The binder covers a mostly strand-built surface of a bacterial DUF1653 domain-containing protein, where a run of alanines and an isoleucine lead into a loop. It is a 93-residue minibinder. All structures and binding effects described here are computed, and none has been measured.

Target sequence: MKKLIHVSCTSAYKYPERPQYLLVRGKKYTVISVLAAAKIQTAKPPFNLIHSYRVELKNGRIAEIQYEEQKGEWYLLNAEDFDEE

Starting binder: DKKRYVLSFILNVDDKEYEVTVKRDEYDDYFDTELYIDGKLIKHPLIPKKEKKLPFKLEDKGKKITFILDSNNKLKIEYDGKSIFFLQLYEEN

Here is the predicted structure of the unmutated complex.
Amino acid sequence: MKKLIHVSCTSAYKYPERPQYLLVRGKKYTVISVLAAAKIQTAKPPFNLIHSYRVELKNGRIAEIQYEEQKGEWYLLNAEDFDEE
Amino acid sequence: DKKRYVLSFILNVDDKEYEVTVKRDEYDDYFDTELYIDGKLIKHPLIPKKEKKLPFKLEDKGKKITFILDSNNKLKIEYDGKSIFFLQLYEEN
């Protein structure tokens, strides 16, 4: 279940290198560590470069986030784990 | 006639970077799957399509990375026993 979100990163000028925090429905979630990252290039046109991250948040939750370079957009893949507070 | 599925990606886990390529050729009754890690081929035997999952294991300094490819061309990556990514192979023309 893929949801469009905002992610702030350290390398905003060149490419996303390290996520700093997420904004999900207006709520800020601070990233404390990047547990895993993958940079995926699709094999057929239109070519797309996808940056996937598995991150640990300050509140103890795990977020699976993905940046799609073609669209310039971030997605939260496990949005249902971010229930309304 | 035969279909080929591919996925190439760079995986970073525990400050280690791997270049990974998965190629799968689909025949009438079998899959022929190749996994490349940093350019080194790891090949599994031909697998009947009935087989649901095909694990590839990589061990580096006591840590295990498992690549599990199912019959629907979905790749699960496990690190030290935990699922970390779910990726899709794409058909190559």
């Amino acid at each position: 279940m893929k949801k469009l979100i905002h992610v702030s990163c350290t390398s905003a000028y060149k490419y996303p290198e390290r996520p700093q925090y997420l904004l999900v429905r207006g709520k800020k979630y601070t990233v404390i560590s990047v547990l895993a990252a993958a940079k995926i290039q699709t094999a057929k046109p239109p070519f797309n470069l996808i940056h996937s991250y598995r991150v640990e948040l300050k509140n103890g939750r795990i977020a699976e986030i993905q940046y799609e370079e073609q669209k310039g957009e971030w997605y939260l893949l496990n949005a249902e784990d971010f229930d309304e507070e | 006639d035969k279909k080929r599925y591919v996925l190439s990606f760079i995986l970073n886990v525990d400050d280690k970077e791997y270049e990974v390529t998965v190629k799968r050729d689909e025949y009438d009754d079998y899959f022929d799957t190749e996994l490349y890690i940093d350019g080194k081929l790891i090949k599994h035997p031909l697998i009947p399509k009935k087989e649901k999952k095909l694990p590839f294991k990589l061990e580096d300094k006591g840590k295990k990375i498992t690549f599990i490819l199912d019959s629907n061309n979905k790749l699960k990556i496990e690190y030290d026993g935990k699922s970390i990514f779910f990726l899709q192979l794409y058909e190559e023309n």

The binder's first strand pairs with the target's Ala37 to Gln41 through backbone hydrogen bonds, while its seventh strand lays side chains over the target's Ala36, Ala37, Ala38, Ile40 and Ser52 to Arg54. Every substitution is in the binder, and each mutant is made from and compared with the best design so far, initially the starting one.

## Mutant 1

Binder Asn12 rests against target Ala37 and shares a backbone hydrogen bond with it, while Ser83 grazes target Arg54. What do p.Asn12Asp and p.Ser83Ala do?

Prediction: The ranking is essentially unchanged, and the starting design stays. Asp12 and Ala83 make the same contacts, probably because the backbone bond needs no particular side-chain amide and position 83 contributes little as yet.

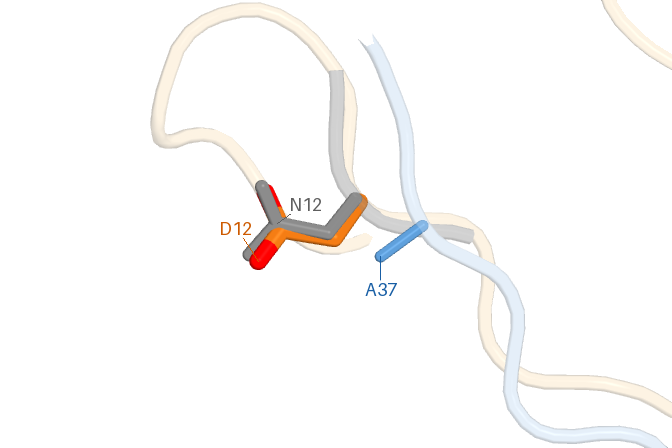
The p.Asn12Asp site beside target Ala37, with the old side chain gray, the new one orange and target residues blue. Dashes in these pictures mark polar contacts in a single prediction; a bond that most other predictions lack is treated as absent in the text.

## Mutant 2

Binder Ser8 and Ile10 pair with target Gln41 and Lys39, Leu11 brushes Ala37 and Ala38, and Phe85 covers the target's alanines, Ser52 and Tyr53. What follows from p.Ser8Phe, p.Ile10Leu, p.Leu11Tyr and p.Phe85Ile?

Prediction: This is a poorer predicted binder and is dropped. It cannot be placed reliably on the target. Losing the broad ring at 85 may matter, but the four changes cannot be separated.

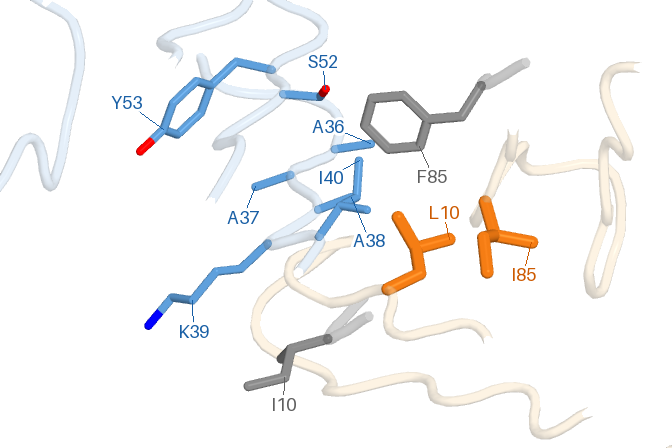
Substitutions p.Phe85Ile and p.Ile10Leu, overlaid on the earlier pose, with target Ala36 to Ile40, Ser52 and Tyr53.

## Mutant 3

Binder Ser8 bonds through its backbone to target Gln41, and Tyr90 leans on target Thr42. How does the design fare with p.Ser8Asn and p.Tyr90Asp?

Prediction: Predicted affinity increases, and both substitutions are carried forward. Asn8 keeps the strand pairing, while Asp90 touches target Ala43 and hydrogen-bonds to its backbone. A short carboxylate may suit the loop's backbone better than a ring does, though Asn8 could share the credit.

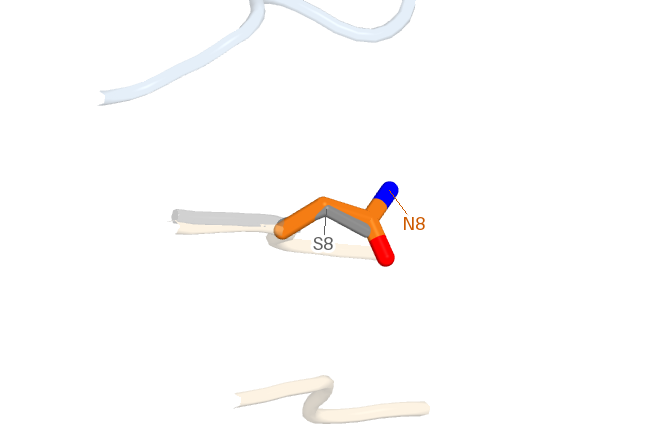
The p.Ser8Asn site, with no target residue near enough to be drawn.

## Mutant 4

Binder Asn8 pairs with target Gln41, and Ile84 lies against target Ala36 and Arg54. What is the effect of p.Asn8Met with p.Ile84Asp?

Prediction: The predicted effect is strongly negative, so mutant 3 stays. No dependable binding arrangement emerges. Despite the nearby arginine, aspartate may be a poor replacement for a hydrocarbon covering alanine, and Met8 may also contribute.

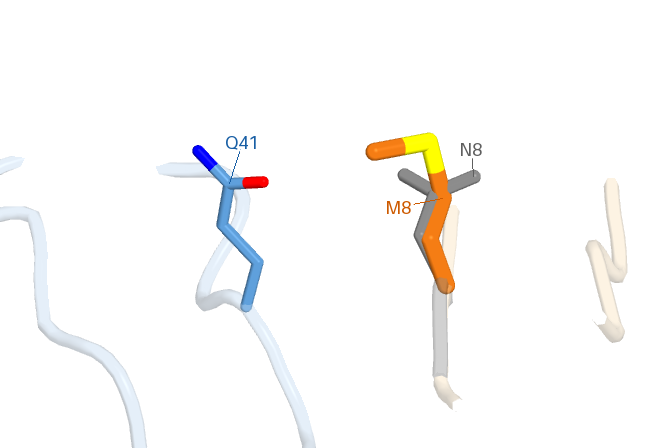
Substitution p.Asn8Met, overlaid on the earlier pose, beside target Gln41.

## Mutant 5

Binder Ser83 only skims target Arg54, whereas Phe85 spreads across the alanine patch. What happens with p.Ser83Asp and p.Phe85Leu?

Prediction: The mutant ranks lower and is set aside. Its position on the target is uncertain, so there is no evidence of a salt bridge from Asp83. Leucine may be too small to cover the patch.

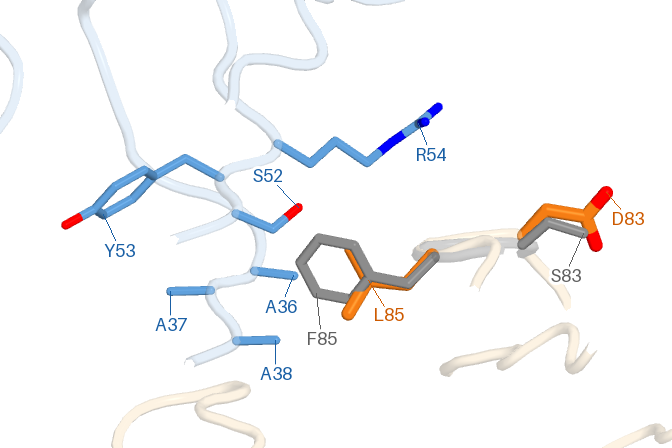
Substitutions p.Phe85Leu and p.Ser83Asp with target Ala36 to Ala38 and Ser52 to Arg54.

## Mutant 6

Binder Ile10 makes a backbone bond with target Lys39, and Phe86 has no lasting target contact. Where do p.Ile10Thr and p.Phe86Thr leave the design?

Prediction: The pair is expected to enhance affinity and is kept. Thr10 retains the bond and Thr86 stays clear of the target, so contacts do not explain the gain. Threonine is polar and favors strands, which may suit these positions.

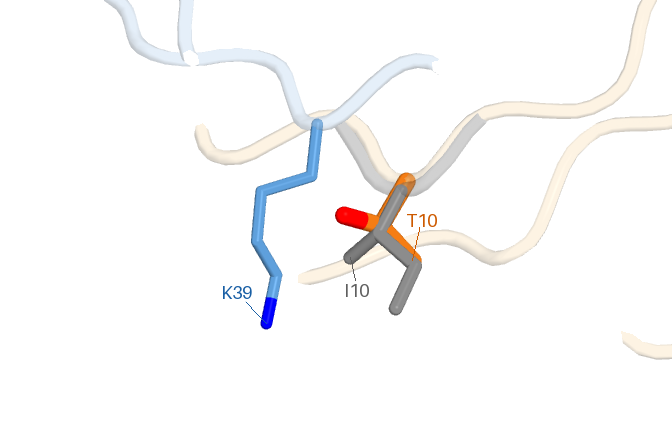
Substitution p.Ile10Thr beside target Lys39.

## Mutant 7

Binder Leu54 sits in the fourth strand, without persistent target contact, and Phe85 covers the target's alanines. What comes of p.Leu54Val and p.Phe85Leu?

Prediction: Predicted affinity decreases sharply, leaving mutant 6 in place. The complex is not modelled reliably. Leu85 is again a suspect, although Val54 could disturb the binder's own fold.

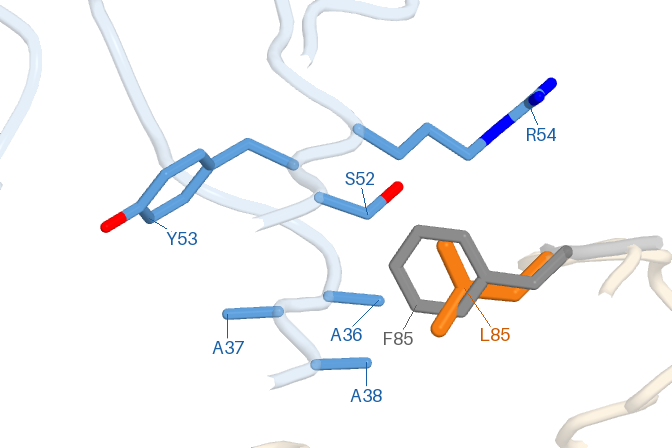
Substitution p.Phe85Leu with target Ala36 to Ala38 and Ser52 to Arg54.

## Mutant 8

Binder Thr10 and Asn12 form backbone bonds with target Lys39 and Ala37. How do p.Thr10Ile and p.Asn12Pro affect the design?

Prediction: This mutant ranks far lower and is discarded, with no trustworthy placement. Earlier designs accommodate Ile10, so proline is the likelier cause: it lacks a backbone NH and tends to interrupt strand pairing.

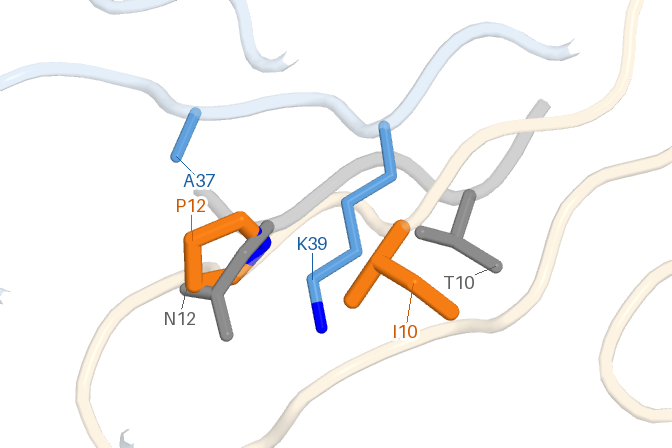
Substitutions p.Thr10Ile and p.Asn12Pro with target Ala37 and Lys39.

## Mutant 9

Binder Ile84 touches target Ala36 and Arg54, next to Phe85 on the alanine patch. What results from p.Ile84Met and p.Phe85Leu?

Prediction: The result is a much poorer predicted binder, which is not kept. How it would dock is unclear. Both side chains remain hydrophobic, suggesting that shape matters here as well as nonpolar character.

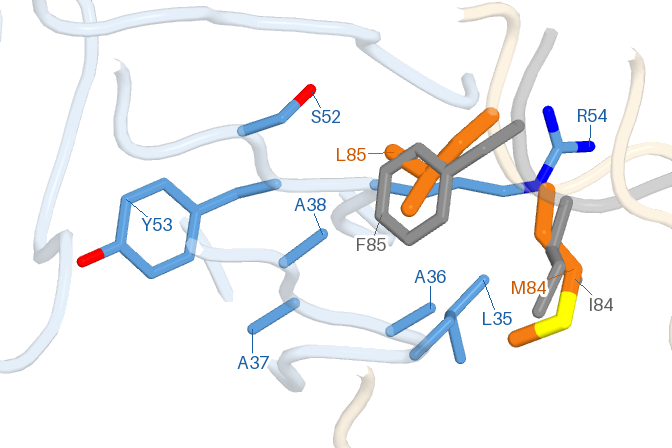
Substitutions p.Phe85Leu and p.Ile84Met with target Leu35 to Ala38 and Ser52 to Arg54.

## Mutant 10

Binder Leu11 lightly touches target Ala37 and Ala38, and Asp90 bonds to the backbone of target Ala43. What do p.Leu11Phe and p.Asp90Glu bring?

Prediction: They are expected to reduce affinity greatly, and mutant 6 stays. Phe11 presses against target Ala38, while Glu90 keeps the hydrogen bond and also reaches Thr42. These added contacts do not explain the loss, though the larger side chains might strain the fit.

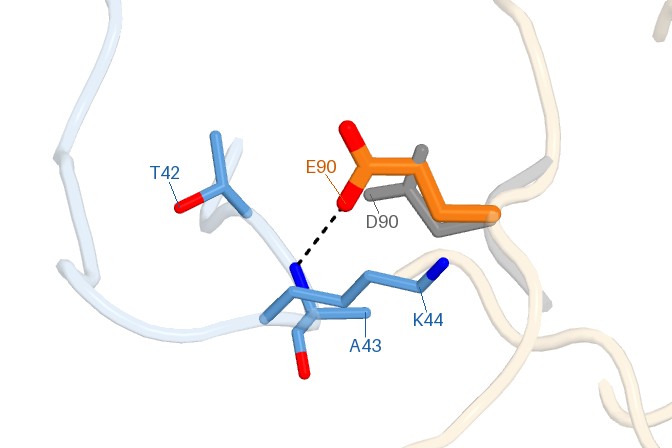
Substitution p.Asp90Glu with target Thr42, Ala43 and Lys44.

## Mutant 11

Binder Leu11 borders the same target alanines that Phe85 covers. How does the design respond to p.Leu11Glu and p.Phe85Leu?

Prediction: The predicted effect is markedly negative, and neither change is retained. No convincing complex is obtained. A charge beside nonpolar alanines may compound the loss of the ring.

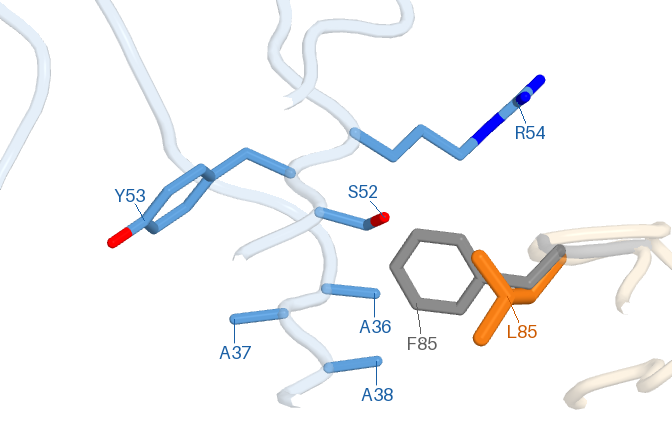
Substitution p.Phe85Leu, overlaid on the earlier pose, with target Ala36 to Ala38 and Ser52 to Arg54.

## Mutant 12

Binder Ser83 grazes target Arg54, and Leu87 rests on target Ile40. What is the outcome of p.Ser83Tyr and p.Leu87Phe?

Prediction: This is a better predicted binder and becomes the best design so far. Tyr83 lies against target Arg54, and Phe87 spans target Ala38, Ile40 and Ser52. Binder Phe85 now reaches Arg54 too, and Asn12 settles against Ala37. Aromatic rings pair well with arginine and can fill the space above small side chains, so either substitution could be responsible.

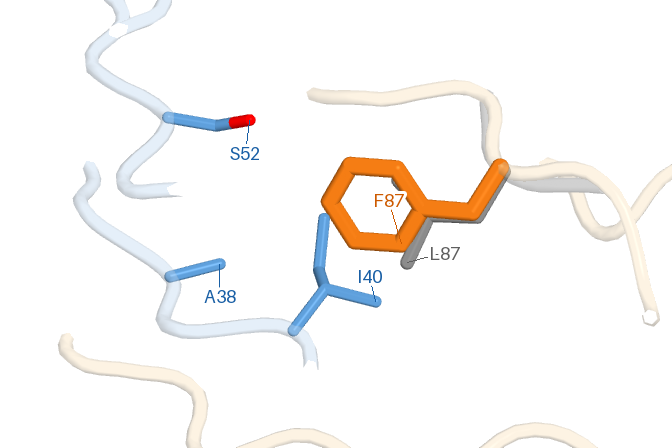
Substitution p.Leu87Phe with target Ala38, Ile40 and Ser52.

## Mutant 13

Binder Asn8 pairs with target Gln41, Phe9 and Phe87 both meet target Ile40, and Ile84 touches Ala36 and Arg54. What follows from p.Asn8Asp, p.Phe9Tyr, p.Ile84Phe and p.Phe87Ile?

Prediction: Predicted affinity decreases steeply, so mutant 12 stays. The binder's placement is unresolved. Altering both rings around target Ile40 may spoil the fit, but no single change can be blamed.

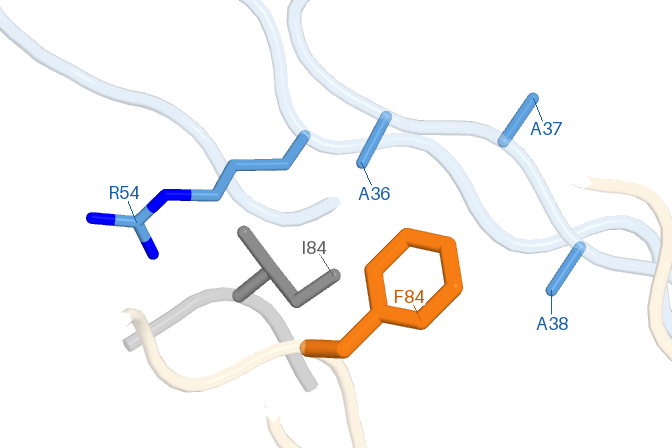
Substitution p.Ile84Phe with target Ala36 to Ala38 and Arg54.

## Mutant 14

Binder Thr10 pairs with target Lys39, and Phe85 covers target Ala36 to Ala38 and Ser52 to Arg54. What happens with p.Thr10Ile and p.Phe85Leu?

Prediction: The mutant ranks much lower and is dropped. Ile10 keeps the backbone bond, but Leu85 reaches only target Ala36. Binder Ile84 loses target Arg54, while Tyr83 gains Glu64. The shrunken coverage supports the inference that leucine cannot replace the ring, although Ile10 may add to the loss.

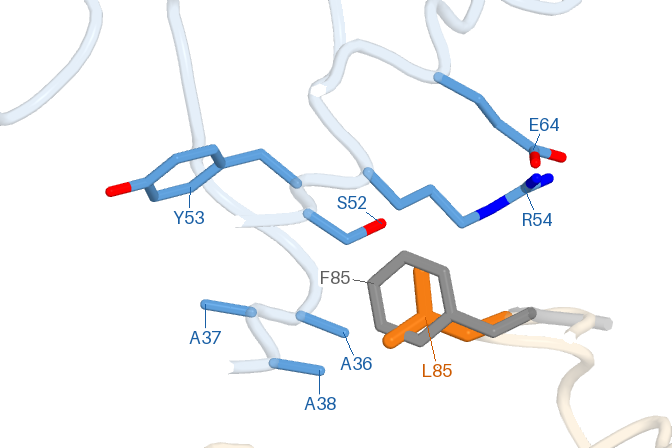
Substitution p.Phe85Leu with target Ala36 to Ala38, Ser52 to Arg54 and Glu64.

## Mutant 15

Binder Leu11 skims the target's alanines, and Tyr83, Ile84 and Phe85 together cover that patch and target Arg54. What do p.Leu11Phe, p.Tyr83Asp, p.Ile84Val and p.Phe85Tyr do?

Prediction: The set is expected to reduce affinity severely and is not carried forward. It yields no credible docking. Smaller residues at 83 and 84 may sacrifice coverage, and the Tyr85 hydroxyl may lack room or a partner, but these effects are entangled.

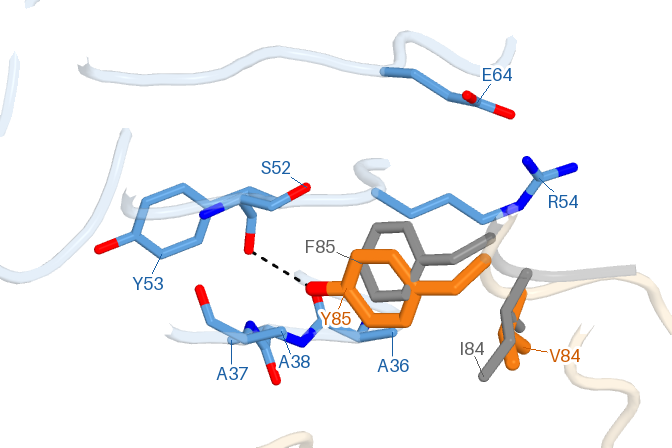
Substitutions p.Phe85Tyr and p.Ile84Val with target Ala36 to Ala38, Ser52 to Arg54 and Glu64.

## Mutant 16

Binder Arg4, Asp29 and Leu58 make no sustained target contact, and Glu91 brushes target Lys44. What is the effect of p.Arg4Ile, p.Asp29Gly, p.Leu58Tyr and p.Glu91Leu?

Prediction: The predicted effect is positive, and all four are kept. Leu91 still only brushes Lys44, the other three stay off the target, and binder Asp90 loses its packing against target Ala43. The contacts do not account for the gain, which might arise within the binder's fold.

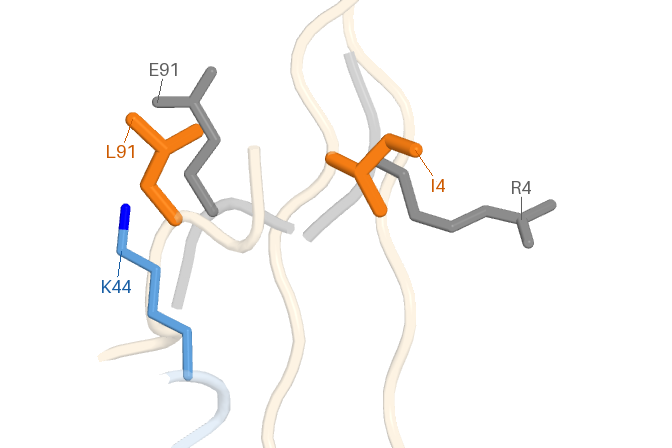
Substitutions p.Glu91Leu and p.Arg4Ile, with target Lys44.

## Mutant 17

Binder Phe9 rests on target Ile40, and Phe87 spans target Ala38, Ile40 and Ser52. How does the design fare with p.Phe9His and p.Phe87Leu?

Prediction: It is a far poorer predicted binder, so mutant 16 stays. Both new residues touch Ile40, but Leu87 no longer reaches Ala38 or Ser52. That lost coverage and a more polar ring against isoleucine are both plausible causes.

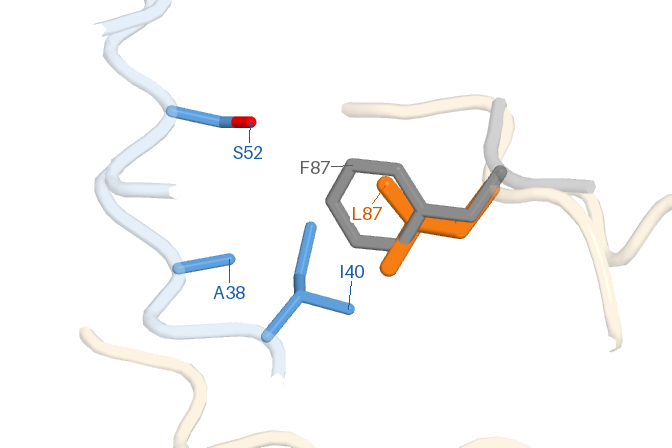
Substitution p.Phe87Leu with target Ala38, Ile40 and Ser52.

## Mutant 18

Binder Leu11 grazes target Ala37 and Ala38, and Asn12 bonds to and rests against Ala37. What results from p.Leu11Asn and p.Asn12Tyr?

Prediction: Predicted affinity decreases substantially, and the mutant is discarded. Its binding arrangement is uncertain. Leu11 may support the paired strand more than its slight contact suggests, or tyrosine may be too bulky at 12.

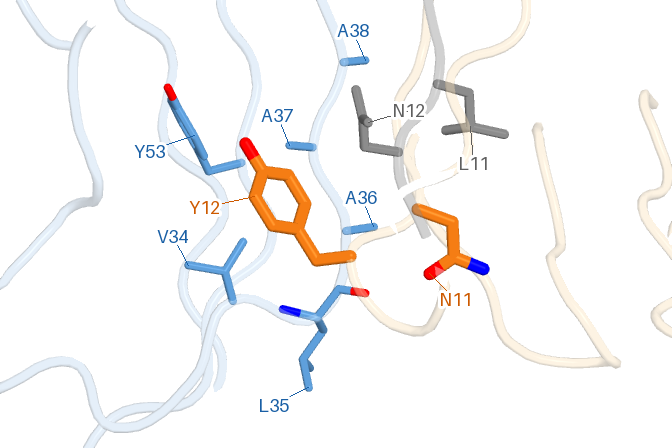
Substitutions p.Asn12Tyr and p.Leu11Asn, overlaid on the earlier pose, with target Val34 to Ala38 and Tyr53.

## Mutant 19

Binder Asp1 and Asp80 lie in loops with no regular target contact. What comes of p.Asp1Ser and p.Asp80Glu?

Prediction: The predicted effect is about neutral, and mutant 16 stays. Neither new residue engages the target, as is reasonable for mild changes outside the interface.

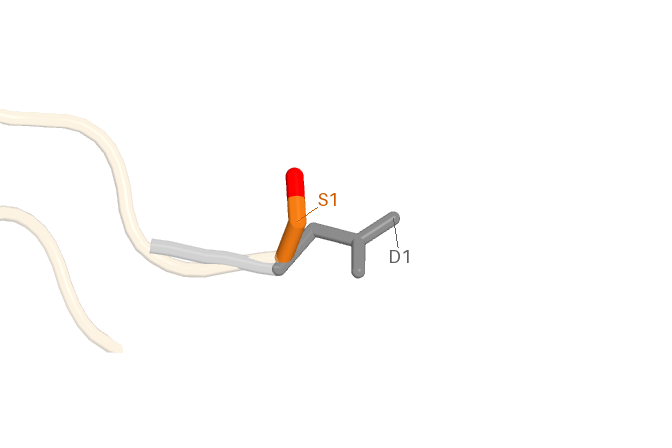
The p.Asp1Ser site, with no target residue close enough to be drawn.

## What the target wants from a binder

The best design overall is mutant 16, which also carries the substitutions of mutants 3, 6 and 12. It ranks far higher than the start, and its interface is predicted with confidence.

Final binder: DKKIYVLNFTLNVDDKEYEVTVKRDEYDGYFDTELYIDGKLIKHPLIPKKEKKLPFKYEDKGKKITFILDSNNKLKIEYDGKYIFTFQLDLEN

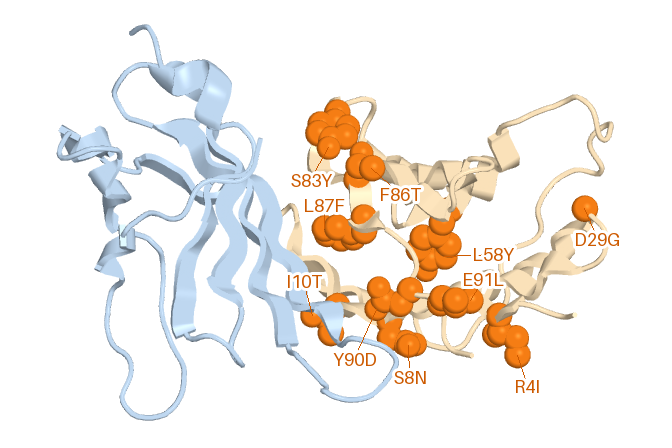
The final complex, with the target pale blue, the binder pale orange and side chains that differ from the start as orange spheres.

The predictions favor an unbroken binder strand whose positions 8, 10 and 12 pair with the backbone of target Gln41, Lys39 and Ala37. Modest polar side chains serve here: asparagine at 8, threonine at 10, and asparagine or aspartate at 12. At the flanks, binder Val6 and Val13 meet target Ala43 and Ala36.

They also favor broad hydrophobic cover over the target's small side chains. Binder Phe85 spans the alanine patch, Phe87 and Phe9 meet target Ile40, Ile84 covers Ala36, and Tyr83 lies against Arg54. A short acidic residue at binder position 90 bonds to the backbone of target Ala43.

The predictions argue against shrinking the rings at binder positions 85 and 87, putting proline or bulky tyrosine at 12, and replacing Leu11 or Ile84. Every mutant that alters Phe85, Leu11 or Ile84 ranks lower, although each also carries other substitutions, so these preferences remain inferences.